# Tuning an antibody against a haemolysin-type calcium binding-related protein

The target is a haemolysin-type calcium binding-related domain-containing protein from a Pseudomonadota bacterium, possibly just one domain of it. The site is a helical stretch near its C-terminus, together with neighbouring loop, helix and strand residues.

Target sequence: MSCCIPNKILQLVERNLPLSVGWRSIDQVFFDATVDPAGITVTMTGSDLVISYGTSDQLTIENWTDADYRIEQFHFAWDSSTLTDFQMDGLIAP

Starting antibody Fv: VH: EVQLVESGGGLVKPGGSLKLSCAASGFTYDYPFESWVRQTPEKRLEWVAMIHTLNGGTYYPDSVKGRFTISRDNAKNTLYLQMSSLRSEDTAMYYCARQLQYNAFHYWGQGTLVTVSA VL: DIQMTQSPASQSASLGESVTITCLASQTISSWLAWYQQKPGKSPQLLIYAADKLADGVPSRFSGSGSGTKFSFKISSLQAEDFVSYYCQQDSSVPLTFGGGTKLEIK

Predicted structure:
């Protein structure tokens, strides 16, 4: 596997972009059933979004402040729910 | 301490245009979203525009899409609502508001009245 | 679009009583629901966000509960200043939508 999928994450889905675009990003994350969406912590470090979803489990999304780098959907097998990037912004700790 | 102050409301004929302003002061950190919310004479609340302060994305309900434009001047810390093709149903008190935890409207201005009447 | 059905539209009560206001969402909004108070001639003020979290400075006699599609807002031990209007609002998805409001009147 050329890129390690983080612990407790089942799948990362890349944005489907035309071949003429030299940039690719992740637009969906699928967490496994051990991750309760009510138990995550969301913070910003500079322009990066940091999601803590377990004792030592953390996902950093670089350049969250740029619309082209945002992950649009976060799926939780825990309860079959989905958080959008709009909702994720609302979870950022002050 | 924190303050949002709307201005630019008034009486306008149907089909006319008006630009609202919301000056902000006393805020010490960035908010991901800033919005305009209106209240009709029947006291119904309706969200009418939102801007993402970091990436500039804009959002509108179908009732105003294509007629209203939200924008922001970062240097002046001022939010704008450009309204065009105004209709009588756009008559309302217009509030600017800032979202924080869970995208709820944690801060509201005092409002500026827009009356659209022949 | 998510419709919010708020009931009742008006409610009478006496000082010291408790009242409960209900909002129903047309689709699940998980816990992404806020409650606002609006005094006559003033802008709305946030009381509760995330269905059950009190905003800063809000007295503990205000509470919220619910998740999914059915939400309740309760005022325990009503005080004179509480006889004003209340609105629910979903902030789960765009377009953001409000309930029709509840006017609370002193008996």
């Amino acid at each position: 596997m050329s890129c390690c999928i983080p612990n407790k994450i089942l799948q990362l889905v890349e944005r489907n972009l035309p071949l003429s675009v030299g940039w690719r990003s992740i637009d969906q994350v699928f967490f496994d059933a051990t991750v309760d969406p009510a138990g995550i912590t969301v913070t910003m470090t500079g322009s990066d979004l940091v999601i803590s979803y377990g004792t030592s489990d953390q996902l950093t999304i670089e350049n969250w402040t740029d619309a082209d780098y945002r992950i649009e959907q976060f799926h939780f097998a825990w309860d079959s729910s989905t958080l959008t990037d709009f909702q994720m912004d609302g979870l950022i700790a002050p | 301490e924190v303050q949002l102050v709307e201005s630019g409301g008034g009486l306008v004929k149907p089909g006319g245009s008006l630009k609202l302003s919301c000056a902000a002061s006393g805020f010490t950190y960035d908010y991901p979203f800033e919005s305009w919310v209106r209240q009709t004479p029947e006291k119904r609340l309706e969200w009418v525009a939102m801007i993402h302060t970091l990436n500039g994305g804009t959002y509108y309900p179908d009732s105003v899409k294509g007629r209203f434009t939200i924008s922001r001047d970062n240097a002046k810390n001022t939010l704008y609502l450009q309204m065009s093709s105004l209709r009588s149903e756009d008559t309302a008190m217009y509030y600017c508001a800032r979202q924080l935890q869970y995208n709820a409207f944690h801060y509201w201005g005092q409002g500026t009245l827009v009356t659209v009447s022949a | 679009d998510i419709q919010m059905t708020q009931s009742p539209a008006s409610q009478s009560a006496s000082l010291g009583e408790s009242v409960t206001i209900t909002c129903l969402a047309s689709q699940t909004i998980s816990s992404w629901l806020a409650w606002y108070q609006q005094k006559p001639g003033k802008s709305p003020q946030l009381l509760i966000y995330a269905a059950d979290k009190l905003a800063d400075g809000v007295p503990s006699r205000f509470s919220g509960s619910g998740s999914g599609t059915k939400f309740s807002f309760k005022i325990s031990s009503l005080q004179a200043e509480d006889f004003v209007s209340y609105y629910c609002q979903q902030d789960s998805s765009v377009p953001l939508t409000f309930g029709g409001g509840t006017k609370l009147e002193i008996k």

Binder residues are labelled HC (heavy chain) or LC (light chain) and numbered sequentially along each chain. All structures and binding outcomes here are computed, not measured. Each trial modifies the reference, meaning the best design so far, and is compared with it.

## 1. HC Tyr102Leu

Q: HC Tyr102, in CDR-H3, rests against target Leu91 and shares a backbone-to-backbone hydrogen bond with target Gly90. Does Tyr102Leu make this binder stickier?

A: No, it is predicted to be far less sticky, and the reference stays. The variant has no reliable pose to inspect, but leucine may be a poor substitute for a flat ring here.

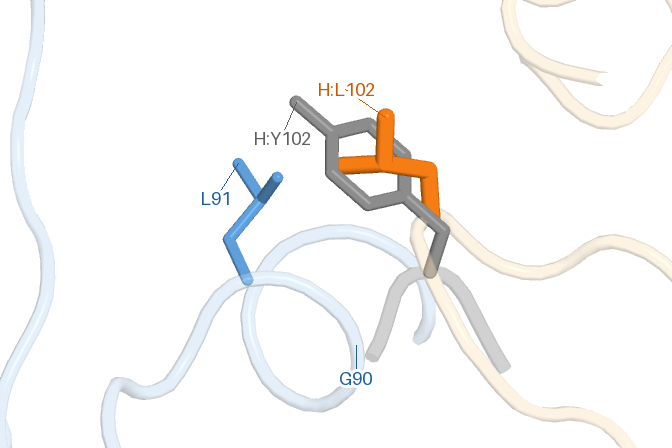
HC Tyr102Leu, with the old side chain in gray, the new one in orange, and target Gly90 and Leu91 in blue. In every panel, a dashed line is a polar contact in that particular model; only those that persist from model to model count as bonds in the text.

## 2. HC Tyr29Phe and HC Leu100Gly

Q: HC Tyr29, in CDR-H1, has no steady target contact, and HC Leu100, in CDR-H3, only grazes target Gly90. If we introduce Tyr29Phe and Leu100Gly, does binding go down?

A: No, predicted binding goes up, and this becomes the reference. Neither position gains a contact, but HC Tyr31 now meets target Ile92 and hydrogen-bonds to its backbone, while HC Gln101 leaves target Pro94. The loops may be resettling, though neither substitution can be credited alone.

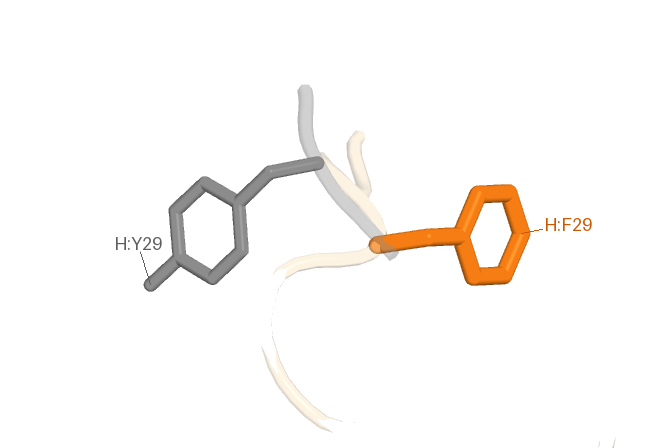
HC Tyr29Phe, with no target residue near enough to draw.

## 3. HC Phe33Asp

Q: HC Phe33, in CDR-H1, lies against target Phe86 and Asp89. Does Phe33Asp bring about stronger binding than the reference has?

A: No, modelled binding weakens, so phenylalanine stays. The aspartate still touches target Phe86 but puts a negative charge close to target Asp89, which probably repels it.

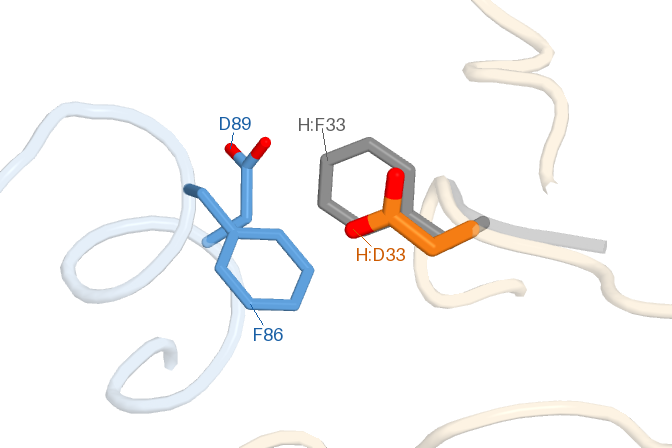
HC Phe33Asp with target Phe86 and Asp89.

## 4. HC His52Lys and HC Gly100Ser

Q: HC His52, in CDR-H2, hydrogen-bonds to target Arg70 and Asp89, while HC Gly100 brushes target Gly90. How do His52Lys and Gly100Ser look for binding?

A: Poor; predicted binding deteriorates sharply, and both are dropped. Lysine forms a salt bridge with target Asp89 but loses the bond to target Arg70, whose positive charge may oppose it. Serine still only brushes target Gly90. Elsewhere, contacts with target Ile92 and Ala67 vanish as others form with target Phe86 and Gln87. Either substitution could be responsible.

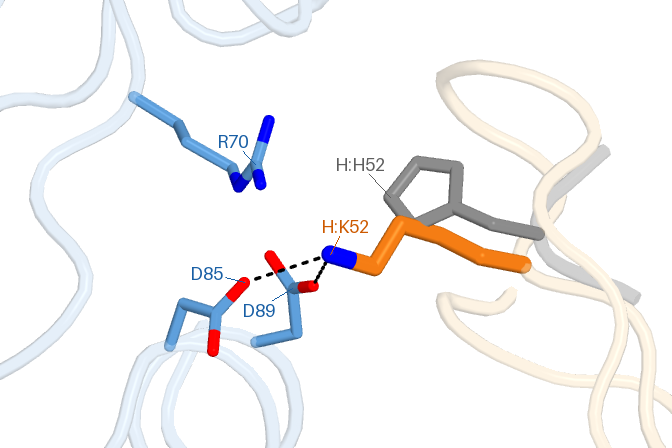
HC His52Lys with target Arg70, Asp85 and Asp89.

## 5. HC Leu54Ile and HC Tyr102Phe

Q: HC Leu54, in CDR-H2, touches target Thr65, and HC Tyr102 engages target Gly90 and Leu91. Do Leu54Ile and Tyr102Phe raise binding?

A: They don't; computed binding is about flat, and the reference stands. Both new residues keep the old contacts, and LC Ser92 gains a hydrogen bond to target Gln87. The tyrosine hydroxyl appears dispensable.

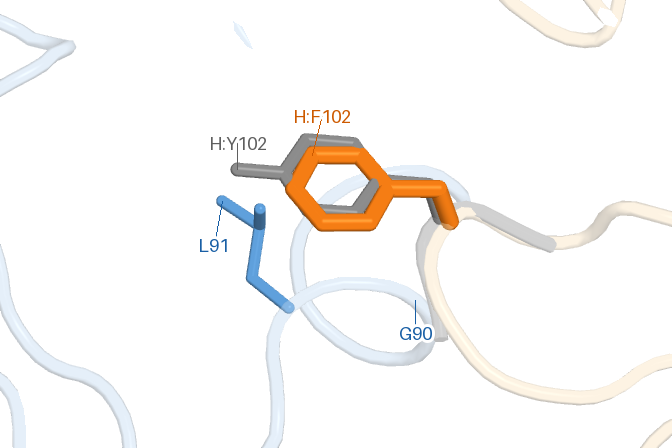
HC Tyr102Phe with target Gly90 and Leu91.

## 6. HC Met50Tyr

Q: HC Met50, in CDR-H2, presses against target Phe86. Is binding preserved, improved or reduced following Met50Tyr?

A: Greatly reduced in the prediction, so methionine remains. Tyrosine still contacts target Phe86, but HC Asn103 loses its hydrogen bond to the backbone of target Gly90. A rigid ring may crowd a space that suits flexible methionine.

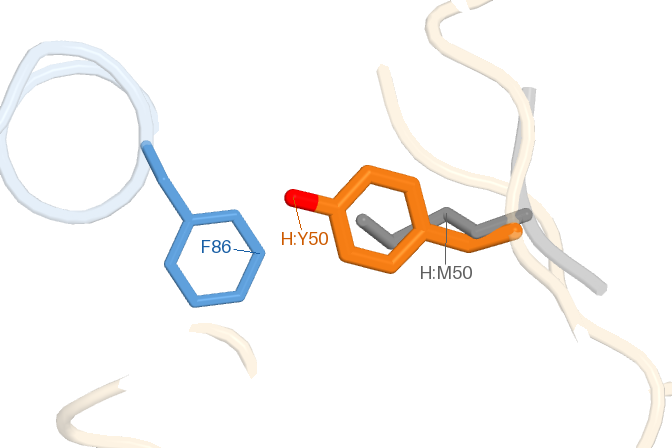
HC Met50Tyr with target Phe86.

## 7. HC Asp30Phe and HC Asn103Thr

Q: HC Asp30, in CDR-H1, makes no consistent target contact. HC Asn103, in CDR-H3, touches target Phe86 and hydrogen-bonds to the target backbone at Phe86 and Gly90. Do Asp30Phe and Asn103Thr make the binder stickier?

A: No, it is predicted to be much less sticky, and neither is kept. No dependable pose emerges. Threonine may be too short for asparagine's backbone bonds, although the new phenylalanine could also contribute.

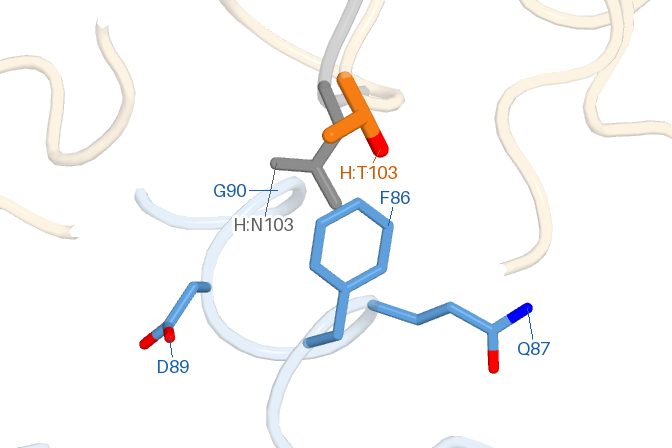
HC Asn103Thr with target Phe86, Gln87, Asp89 and Gly90.

## 8. HC Tyr31His

Q: HC Tyr31, in CDR-H1, leans on target Ile92 and hydrogen-bonds to its backbone. If we introduce Tyr31His, does binding go down?

A: No, modelled binding goes up, giving a new reference. Histidine only skims target Asp89 and Ile92, while LC Val94 gains contact with target Phe86. These contacts do not readily explain the improvement.

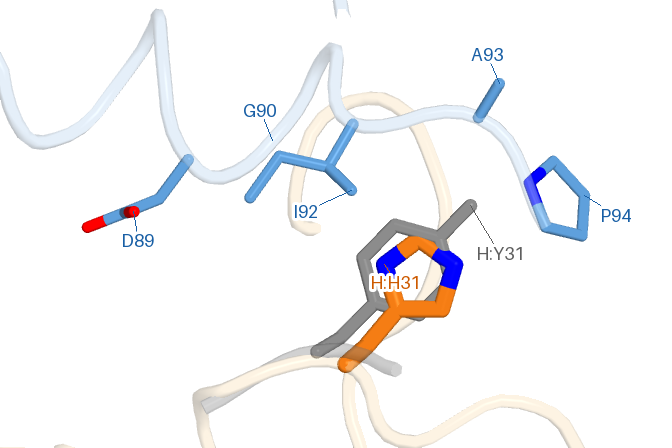
HC Tyr31His with target Asp89, Gly90, Ile92, Ala93 and Pro94.

## 9. LC Leu96Phe

Q: LC Leu96, in CDR-L3, sits against target Phe86. Does Leu96Phe bring about stronger binding?

A: No, computed binding weakens greatly, and leucine stays. The new ring still meets target Phe86, but HC Asn55 loses touch with target Ala67. Extra bulk may shift how the target sits across the two chains.

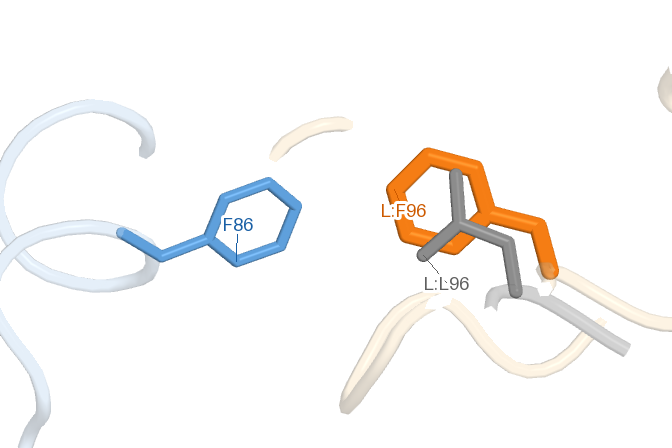
LC Leu96Phe with target Phe86.

## 10. LC Trp32Ser

Q: LC Trp32, in CDR-L1, covers target Leu83, Gln87 and Leu91. How does Trp32Ser look for binding?

A: Poor; predicted binding deteriorates, and tryptophan is retained. Serine scarcely reaches target Gln87, and LC Val94 parts from target Phe86. A small polar side chain probably leaves this largely hydrophobic patch uncovered.

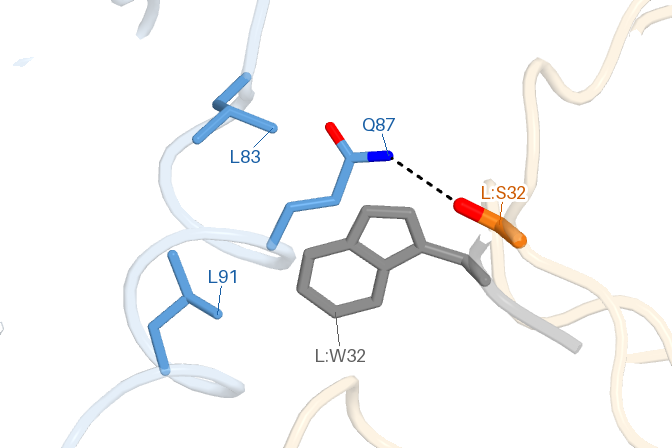
LC Trp32Ser with target Leu83, Gln87 and Leu91.

## 11. HC Tyr102Phe and LC Ser93Asp

Q: HC Tyr102 contacts target Gly90 and Leu91, and LC Ser93, in CDR-L3, grazes target Phe86. Do Tyr102Phe and Ser93Asp raise binding?

A: They don't; modelled binding is roughly flat, so neither is carried forward. Both positions keep their contacts, and HC His31 settles against target Ile92, bonding to its backbone. Again, a ring at HC position 102 seems sufficient.

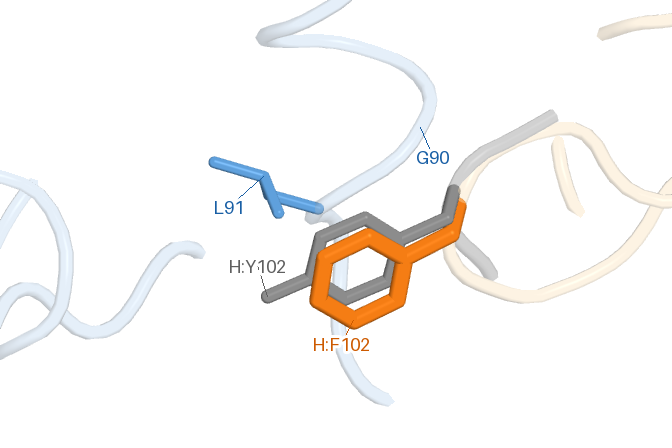
HC Tyr102Phe beside target Gly90 and Leu91.

## 12. HC Phe33Val and HC Gly100Arg

Q: HC Phe33 spans target Phe86 and Asp89, while HC Gly100 just reaches target Gly90. Is binding preserved, improved or reduced following Phe33Val and Gly100Arg?

A: Predicted binding is sharply reduced, and the reference stands. Valine keeps target Phe86 but loses Asp89, arginine merely brushes target Gly90 and Pro94, and LC Val94 leaves target Phe86. The missing ring, the added bulk in CDR-H3, or both may be the cause.

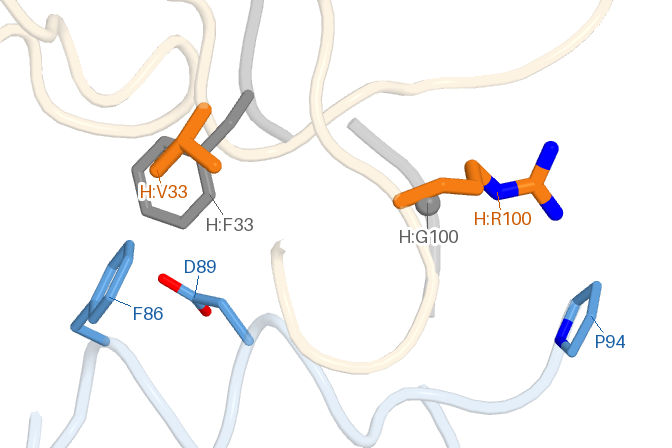
HC Phe33Val and HC Gly100Arg with target Phe86, Asp89 and Pro94.

## 13. HC Phe29Ile and HC Asn103Leu

Q: HC Phe29 now rests on target Pro94, and HC Asn103 bonds to the target backbone at Phe86 and Gly90. Do Phe29Ile and Asn103Leu make the binder stickier?

A: No, it is computed to be far less sticky, and both are discarded. Isoleucine has no steady target contact. Leucine touches target Phe86 and Gly90, but its side chain cannot hydrogen-bond to them. Either loss could matter.

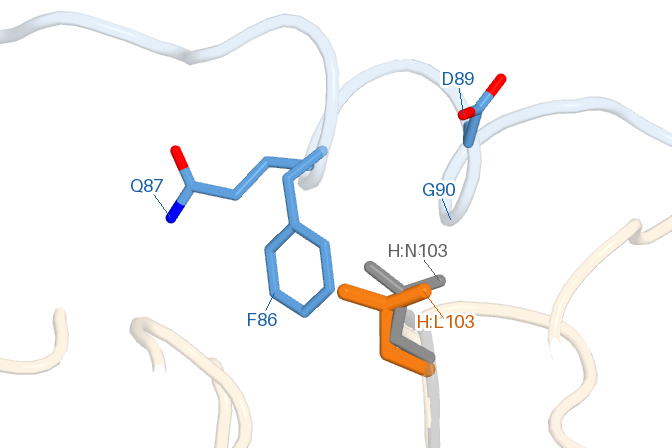
HC Asn103Leu with target Phe86, Gln87, Asp89 and Gly90.

## 14. HC Leu54Asn and HC Asn103Leu

Q: HC Leu54 meets target Thr65, and HC Asn103 holds the target backbone at Phe86 and Gly90. If we introduce Leu54Asn and Asn103Leu, does binding go down?

A: Yes, predicted binding drops steeply, leaving the reference unchanged. HC Asn54 still meets target Thr65, while HC Leu103 again makes contact without hydrogen bonds. Losing the HC Asn103 amide is the likely common cause in trials 7, 13 and 14, though none isolates it.

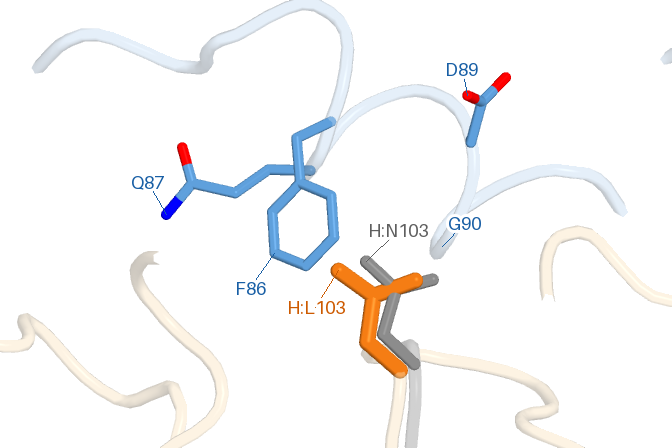
HC Asn103Leu beside target Phe86, Gln87, Asp89 and Gly90.

## 15. LC Trp32Phe

Q: LC Trp32 lies across target Leu83, Gln87 and Leu91. Does Trp32Phe bring about stronger binding?

A: No; modelled binding roughly matches the reference, which keeps tryptophan. Phenylalanine holds target Leu83 and Gln87 but gives up Leu91. Unlike serine, the smaller ring apparently covers enough of the patch.

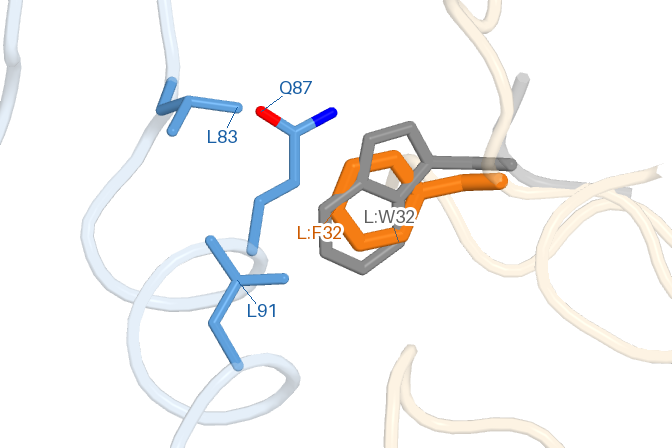
LC Trp32Phe with target Leu83, Gln87 and Leu91.

## 16. HC Phe33Tyr and LC Ser93Glu

Q: HC Phe33 contacts target Phe86 and Asp89, and LC Ser93 skims target Phe86. How do Phe33Tyr and Ser93Glu look for binding?

A: Promising: predicted binding improves, and this becomes the reference. Tyrosine keeps the ring's contacts and adds a hydrogen bond to target Asp89, while glutamate stays peripheral. HC His31 engages target Ile92, and LC Val94 leaves target Phe86. The hydroxyl's bond is a plausible cause, but the substitutions are not tested separately.

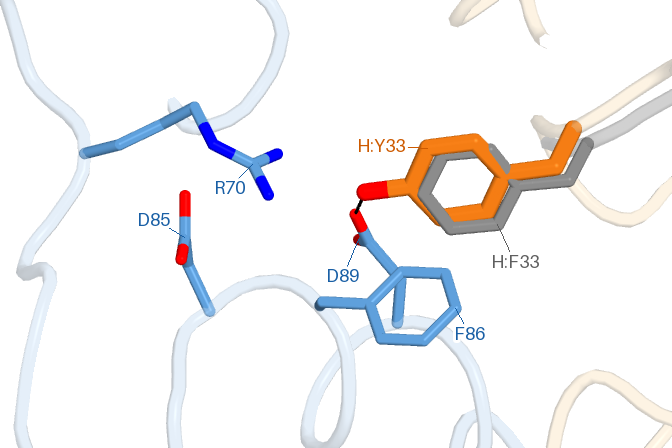
HC Phe33Tyr with target Arg70, Asp85, Phe86 and Asp89.

## 17. HC His52Tyr and HC Gln101Leu

Q: HC His52 hydrogen-bonds to target Arg70 and Asp89, and HC Gln101, in CDR-H3, touches target Pro94. Do His52Tyr and Gln101Leu raise binding?

A: They don't; computed binding is about flat, and neither is adopted. Tyrosine keeps histidine's bonds and adds one to target Trp64, while leucine only grazes target Gly90, Leu91 and Ile92. HC Asn55 trades target Ala67 for a bond to the backbone of target Thr65, and HC His31 loses target Ile92. Gains and losses may cancel.

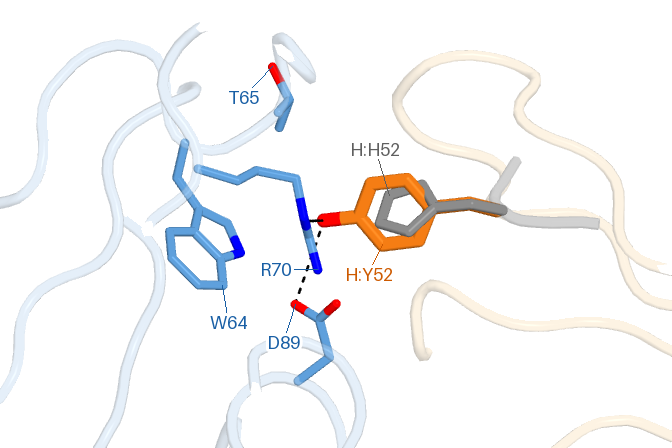
HC His52Tyr with target Trp64, Thr65, Arg70 and Asp89.

## The resulting design and what the target wants

The best design comes from trial 16 and carries HC Tyr29Phe, Tyr31His, Phe33Tyr and Leu100Gly, plus LC Ser93Glu. It is predicted to bind far better than the start, with moderate confidence in the modelled interface.

Final sequence: VH: EVQLVESGGGLVKPGGSLKLSCAASGFTFDHPYESWVRQTPEKRLEWVAMIHTLNGGTYYPDSVKGRFTISRDNAKNTLYLQMSSLRSEDTAMYYCARQGQYNAFHYWGQGTLVTVSA VL: DIQMTQSPASQSASLGESVTITCLASQTISSWLAWYQQKPGKSPQLLIYAADKLADGVPSRFSGSGSGTKFSFKISSLQAEDFVSYYCQQDSEVPLTFGGGTKLEIK

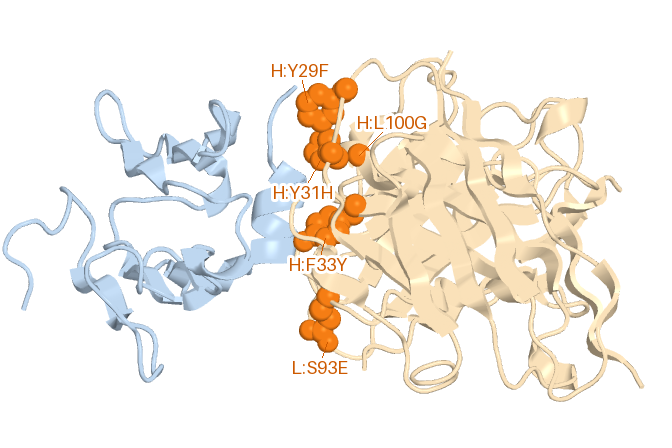
The whole final complex, with the target in pale blue, the binder in pale orange, and side chains that differ from the start as orange spheres.

The predictions favor a close fit around target Phe86, supplied by HC Tyr33, HC Met50, HC Asn103 and LC Leu96. They also favor hydrogen-bonding partners: HC Tyr33 for target Asp89, histidine or perhaps tyrosine at HC 52 for target Arg70 and Asp89, and asparagine at HC 103 for the target's helical backbone.

Aromatic rings are preferred at HC 102, against target Leu91, and at LC 32, against target Gln87 and its neighbouring leucines; phenylalanine serves about as well at either. Histidine is favored over tyrosine at HC 31, and HC Phe29 and Gly100 are favored as a pair.

The predictions argue against bulky rings at HC 50 or LC 96, a negative charge at HC 33, and a small polar residue at LC 32. With less certainty, since the evidence comes from paired substitutions, they also discourage valine at HC 33, lysine at HC 52, enlarging HC Gly100 and replacing HC Asn103.